# Mutations in a nanobody designed against a bacterial CoA-binding protein

Target, a bacterial CoA-binding protein: MKMNPEAYGKIAVIGVSGDASKYGHRIFRELLNAGYPVNGVNPKGGFVLGRHIYKNLEDLEPRPDLVITVIPPEATEKIVEQCNKLGIKTIWMQPGSESPKAEKKALEYGIRAVTACFMVKEGLW

Starting nanobody (VHH): EVQLVESGGGLVQAGDSLRLSCTASGRSISDVLVAWFRQAPGKEREFVSVINHSANDMDYADSVRGRFSISADSAKNTVYLQMNSLKPEDTAVYYCAVAENIDYVLVGRLSDFDHWGQGTQVTVSS

The site consists mainly of target loop residues K44 to H52, with G18, A20 and the helical H25 nearby. Binder CDR3 forms backbone hydrogen bonds with target F47, L49 and G50, while CDR2 meets target F47 and G50 to H52. Numbering is sequential along each chain.

All structures and binding changes described here are computed, not measured. Each step mutates the parent, the best design up to that point.

## V50M+D57Y

In CDR2, V50 packs against target F47, and D57 forms a salt bridge with target R51 and a hydrogen bond to the target H52 backbone. Together, the mutations give a severely compromised predicted affinity. No reliable pose emerges. Both side chains grow, so crowding is plausible, but neither mutation is isolated.

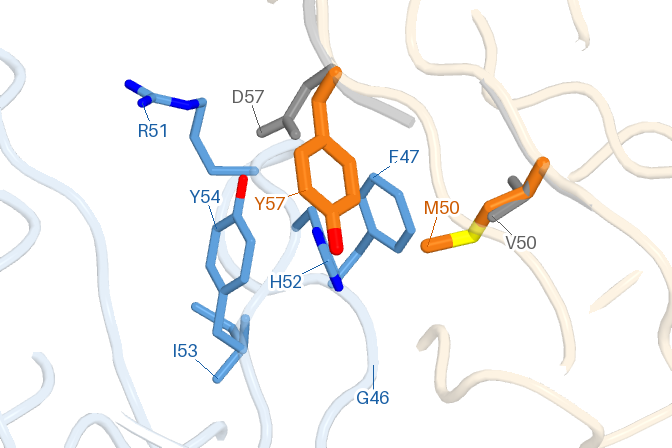
V50M+D57Y overlaid on the parent pose near target F47, R51 and H52, with old side chains gray, new ones orange and target residues blue. Throughout, dashed lines are the polar contacts of just the one model drawn; a bond that most other predictions lack is treated as absent in the text.

## S28T+N52T

S28 in CDR1 has no stable target contact, and N52 in CDR2 hydrogen-bonds to the target G50 backbone. The predictions suggest better binding, and this variant becomes the parent. T52 keeps the bond and adds packing on target G50, while binder I102 and V107 gain packing on target L49 and F47, respectively. Threonine's methyl group may improve the fit, although T28, still without steady contact, could contribute indirectly.

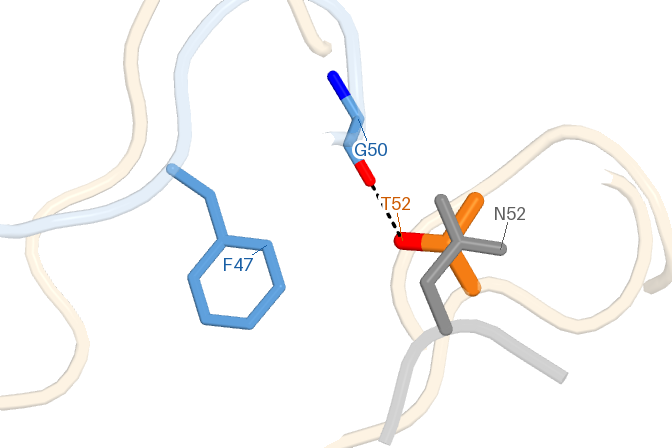
N52T beside target F47 and G50.

## Y104G+L106G

In CDR3, Y104 packs against target G18 and V48, while L106 only grazes target K44 to G46. The double mutant is predicted to be a far weaker binder and has no dependable pose. Two glycines probably both remove packing and loosen the loop.

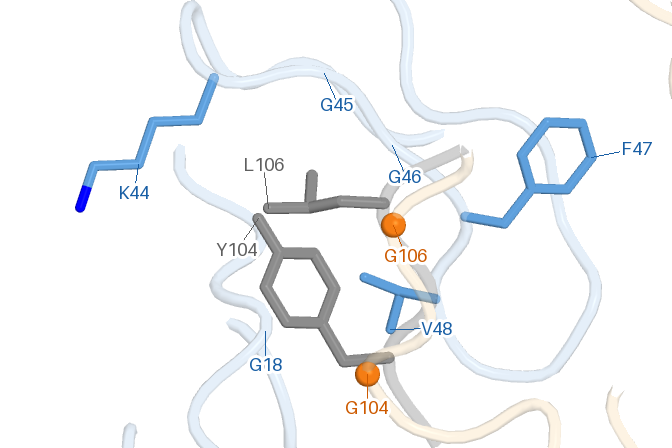
Y104G+L106G overlaid on the parent pose near target G18, K44 to G46 and V48.

## D57N+D103Y

D57 pairs with target R51, and D103 in CDR3 forms a backbone hydrogen bond with target L49. In this variant, modelled recognition of the target is much poorer, and docking is uncertain. Two negative charges disappear and a bulky ring arrives, any of which could matter.

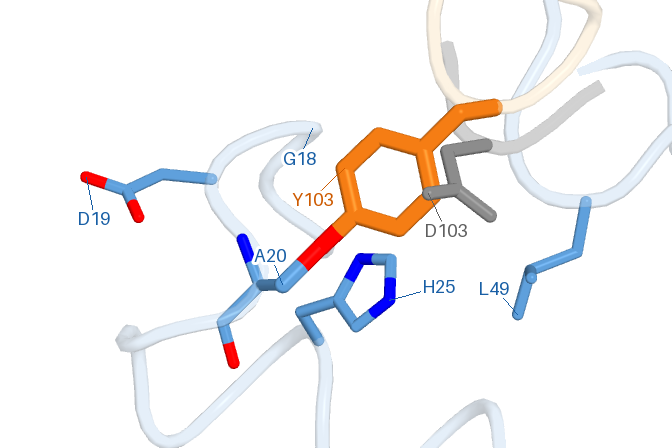
D103Y near target A20, H25 and L49.

## T52L+V105H

T52 bonds to the target G50 backbone, and V105 in CDR3 pairs its backbone with target F47. One would expect this variant to bind more weakly than the parent. The pose shifts: L52 packs on target H52, and the H105 backbone bonds to target R51. Leucine lacks threonine's hydroxyl, which may help explain the move, but histidine could also drive it.

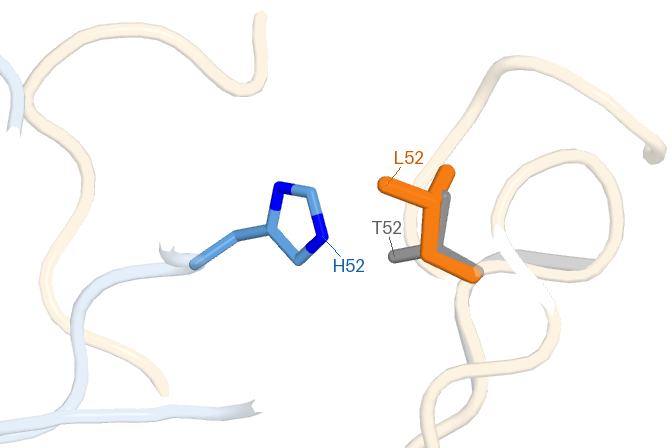
T52L near target H52, with the parent overlaid on the variant's pose.

## D57L

Besides its salt bridge and hydrogen bond, D57 packs against target F47, R51 and H52. Introduced alone, D57L sharply lowers the predicted affinity and leaves no credible pose. Leucine is similar in size but nonpolar, suggesting that this position needs a hydrogen-bonding side chain.

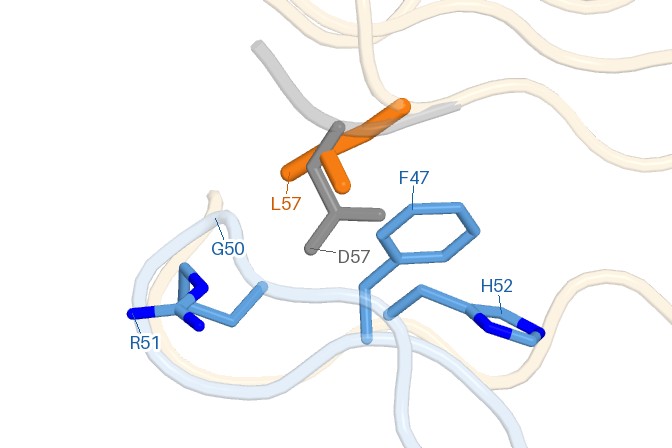
D57L beside target F47, R51 and H52.

## V50G+I102V

V50 rests on target F47, while I102 in CDR3 packs on target L49 and G50 and bonds to their backbones. Calculation suggests essentially unchanged binding, so the parent stays. Binder G50 scarcely reaches target F47, and V102 loses the packing on target L49 but keeps both backbone bonds. Target H52 trades a hydrogen bond with binder D59 for bonds with D57 and M58. The trimmed packing appears dispensable, or is offset by this exchange.

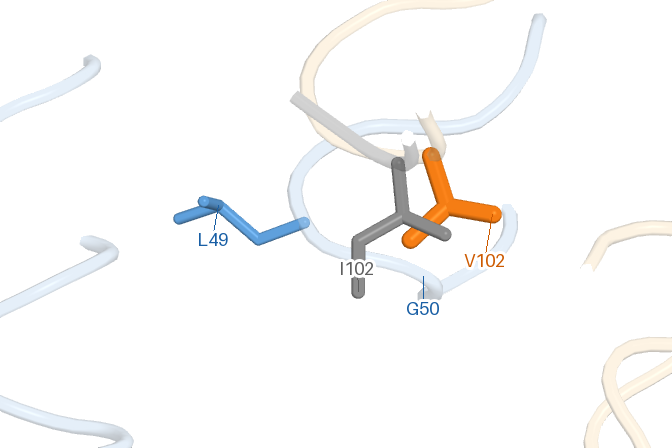
I102V beside target L49 and G50.

## D57L+D59N

D57 engages target R51 and H52, while its CDR2 neighbor D59 packs on target F47 and H52 and hydrogen-bonds to the latter. This pair yields a much weaker predicted binder with no settled pose. D57L alone does likewise, so the effect of D59N cannot be read.

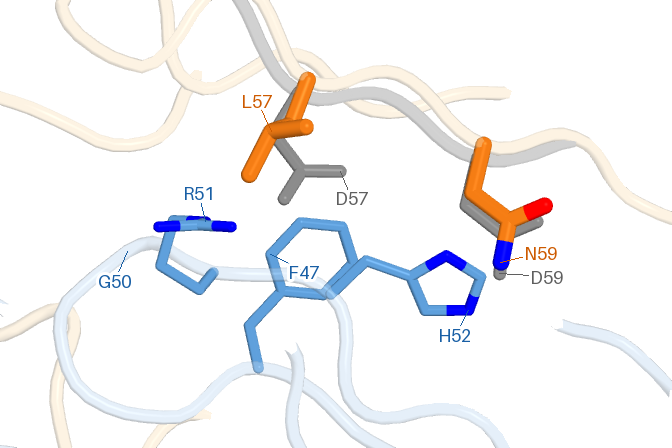
D57L+D59N overlaid on the parent pose near target F47, R51 and H52.

## T52S+D103K

T52 packs on and bonds to target G50, and D103 pairs with the target L49 backbone. Predicted recognition is far poorer, with no trustworthy pose. Serine keeps the hydroxyl but loses the methyl, while lysine reverses a charge near target H25 and R29. Repulsion is possible, but the two effects are not separated.

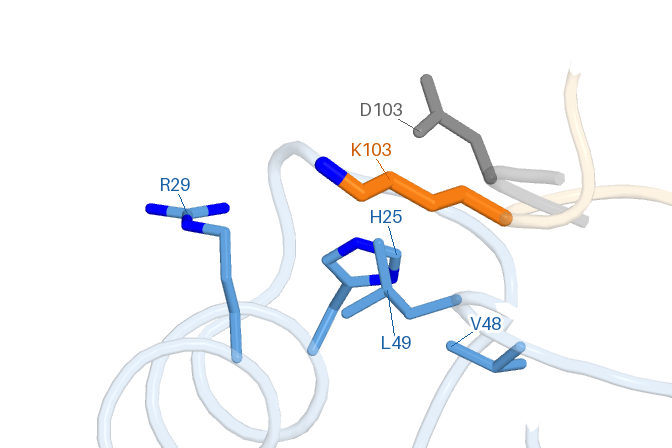
D103K overlaid on the parent pose near target H25, R29 and L49.

## D57H+I102K

D57 forms the salt bridge to target R51, and I102 covers target L49 and G50. The variant is expected to bind far more weakly, and its placement is unresolved. Histidine may be too bulky at binder position 57, and lysine brings charge to a nonpolar contact.

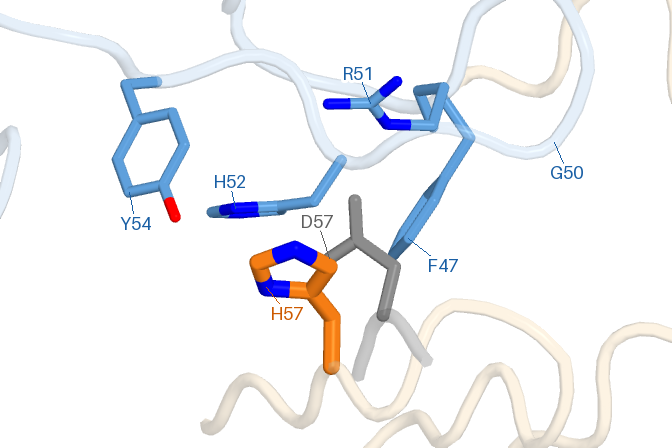
D57H near target F47, R51 and H52.

## D57N

This mutation neutralizes D57, the partner of target R51, while preserving its shape. The predicted affinity falls, though less than with leucine. N57 keeps the bond to the target H52 backbone but loses the salt bridge and the packing on target F47, and binder T52 loses its bond to target G50. Polarity apparently preserves the pose. The steeper fall with D57N+D103Y suggests that tyrosine adds a penalty of its own.

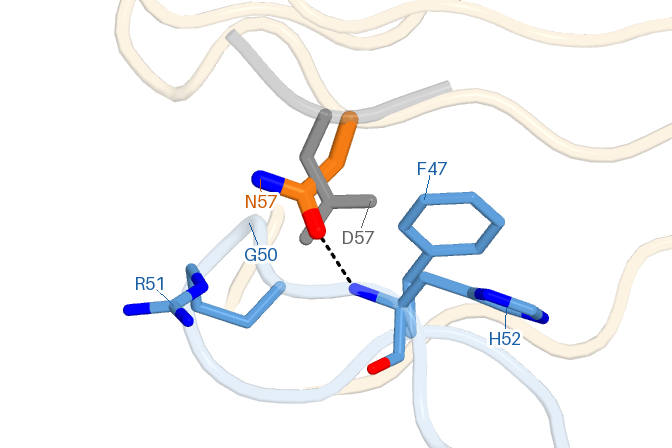
D57N beside target G50, R51 and H52.

## L33T+D103Y

L33 in CDR1 packs against target F47, and D103 bonds to the target L49 backbone. Modelling points to much poorer binding, without a reliable pose. D103Y is again suspect, although the smaller, more polar T33 may also cover target F47 less well.

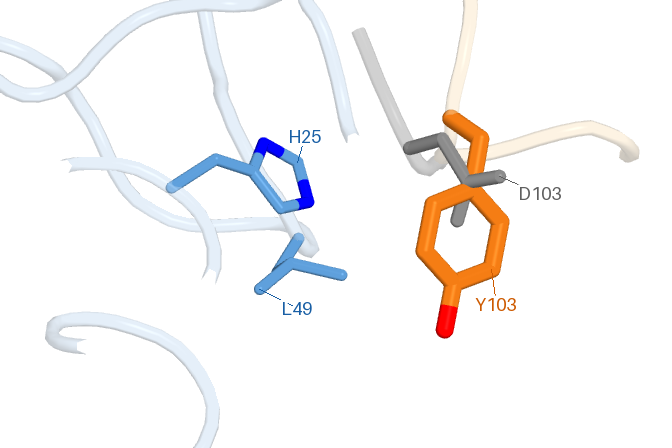
D103Y overlaid on the parent pose near target H25 and L49.

## D103G+L106P

D103 pairs with target L49, and L106 lightly brushes target K44 to G46. The result is a far weaker predicted binder that docks in no convincing way. Glycine adds flexibility and proline restricts the backbone, so either could distort the CDR3 segment that lines the target loop.

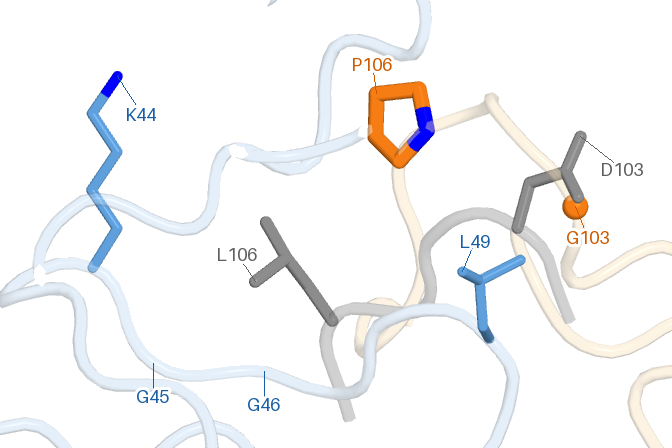
D103G+L106P overlaid on the parent pose near target K44 to G46 and L49.

## A55Q+D57S

In CDR2, A55 makes only marginal contact with target G50 and R51, while D57 holds the salt bridge. Modelled recognition is better, and this variant becomes the parent. Q55 packs on target G50 and R51, and S57 retains packing on R51 and the bond to the target H52 backbone. The salt bridge is therefore dispensable in this combination. A small hydrogen-bonding residue may suffice when glutamine adds contact nearby, but neither mutation is tested alone.

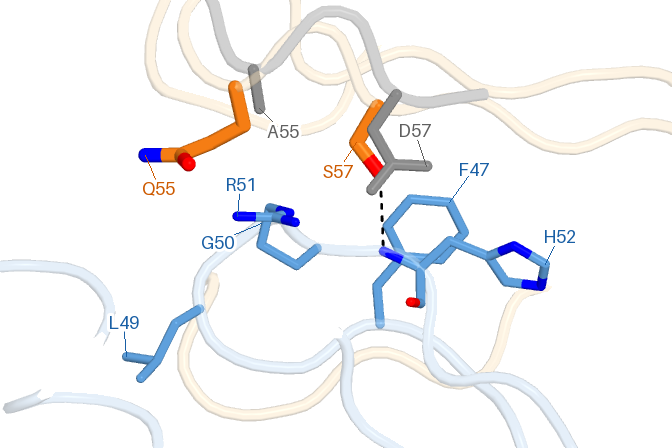
A55Q+D57S beside target G50, R51 and H52.

## I102T+Y104K

I102 packs on target L49 and G50, and Y104 on target G18 and V48. One would expect far weaker binding from this variant, for which no clear pose is found. Both substitutions put more polar groups at packing contacts, a likely shared cost.

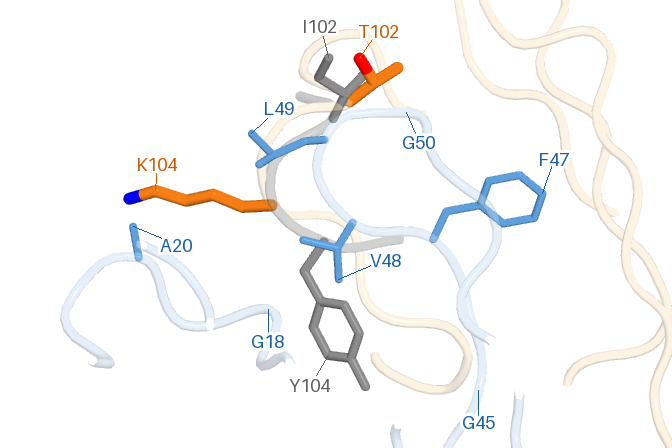
I102T+Y104K overlaid on the parent pose near target G18 and V48 to G50.

## V107P

V107 in CDR3 packs against target F47. On its own, V107P improves the predicted affinity and is carried forward. P107 packs on the same ring, so the contacts do not explain the gain. Proline may stiffen CDR3 in its bound shape.

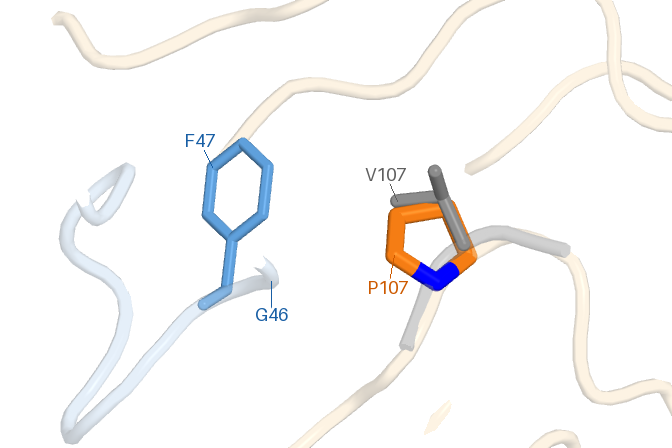
V107P beside target G46 and F47.

## Final design

The best design carries S28T+N52T+A55Q+D57S+V107P. It is predicted to bind far better than the starting nanobody, and its interface is modelled with confidence.

Final sequence: EVQLVESGGGLVQAGDSLRLSCTASGRTISDVLVAWFRQAPGKEREFVSVITHSQNSMDYADSVRGRFSISADSAKNTVYLQMNSLKPEDTAVYYCAVAENIDYVLPGRLSDFDHWGQGTQVTVSS

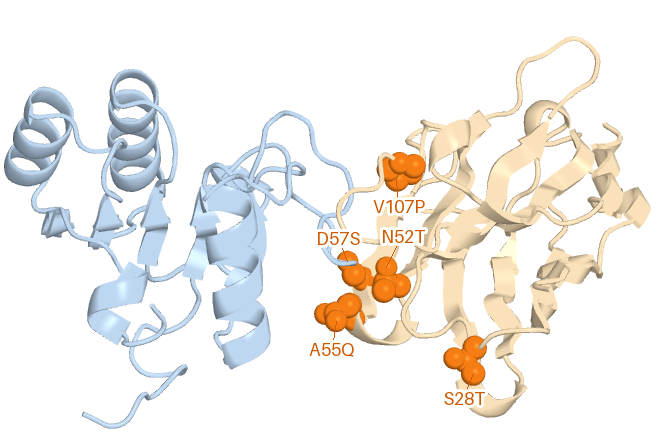
The final complex, with the target pale blue, the binder pale orange and side chains that differ from the start as orange spheres.

## What the target wants

The predictions favor a CDR3 whose backbone, at positions 102, 103 and 105, pairs with target F47, L49 and G50. They favor a nonpolar residue at binder position 102, aspartate at 103, tyrosine at 104 against target G18 and V48, and proline at 107. The evidence for 102 to 104 comes only from double mutants. Target F47 is surrounded by binder L33, V50, D59 and P107, although position 50 tolerates glycine alongside I102V.

In CDR2, the predictions favor small hydrogen-bonding side chains facing the target backbone: threonine at 52 for target G50, and serine at 57 for target H52, together with glutamine at 55 against target G50 and R51. They disfavor leucine at binder position 57 and, less strongly, asparagine. Combinations that place a ring there, or put glycine or lysine in the contacting stretch of CDR3, are also best avoided.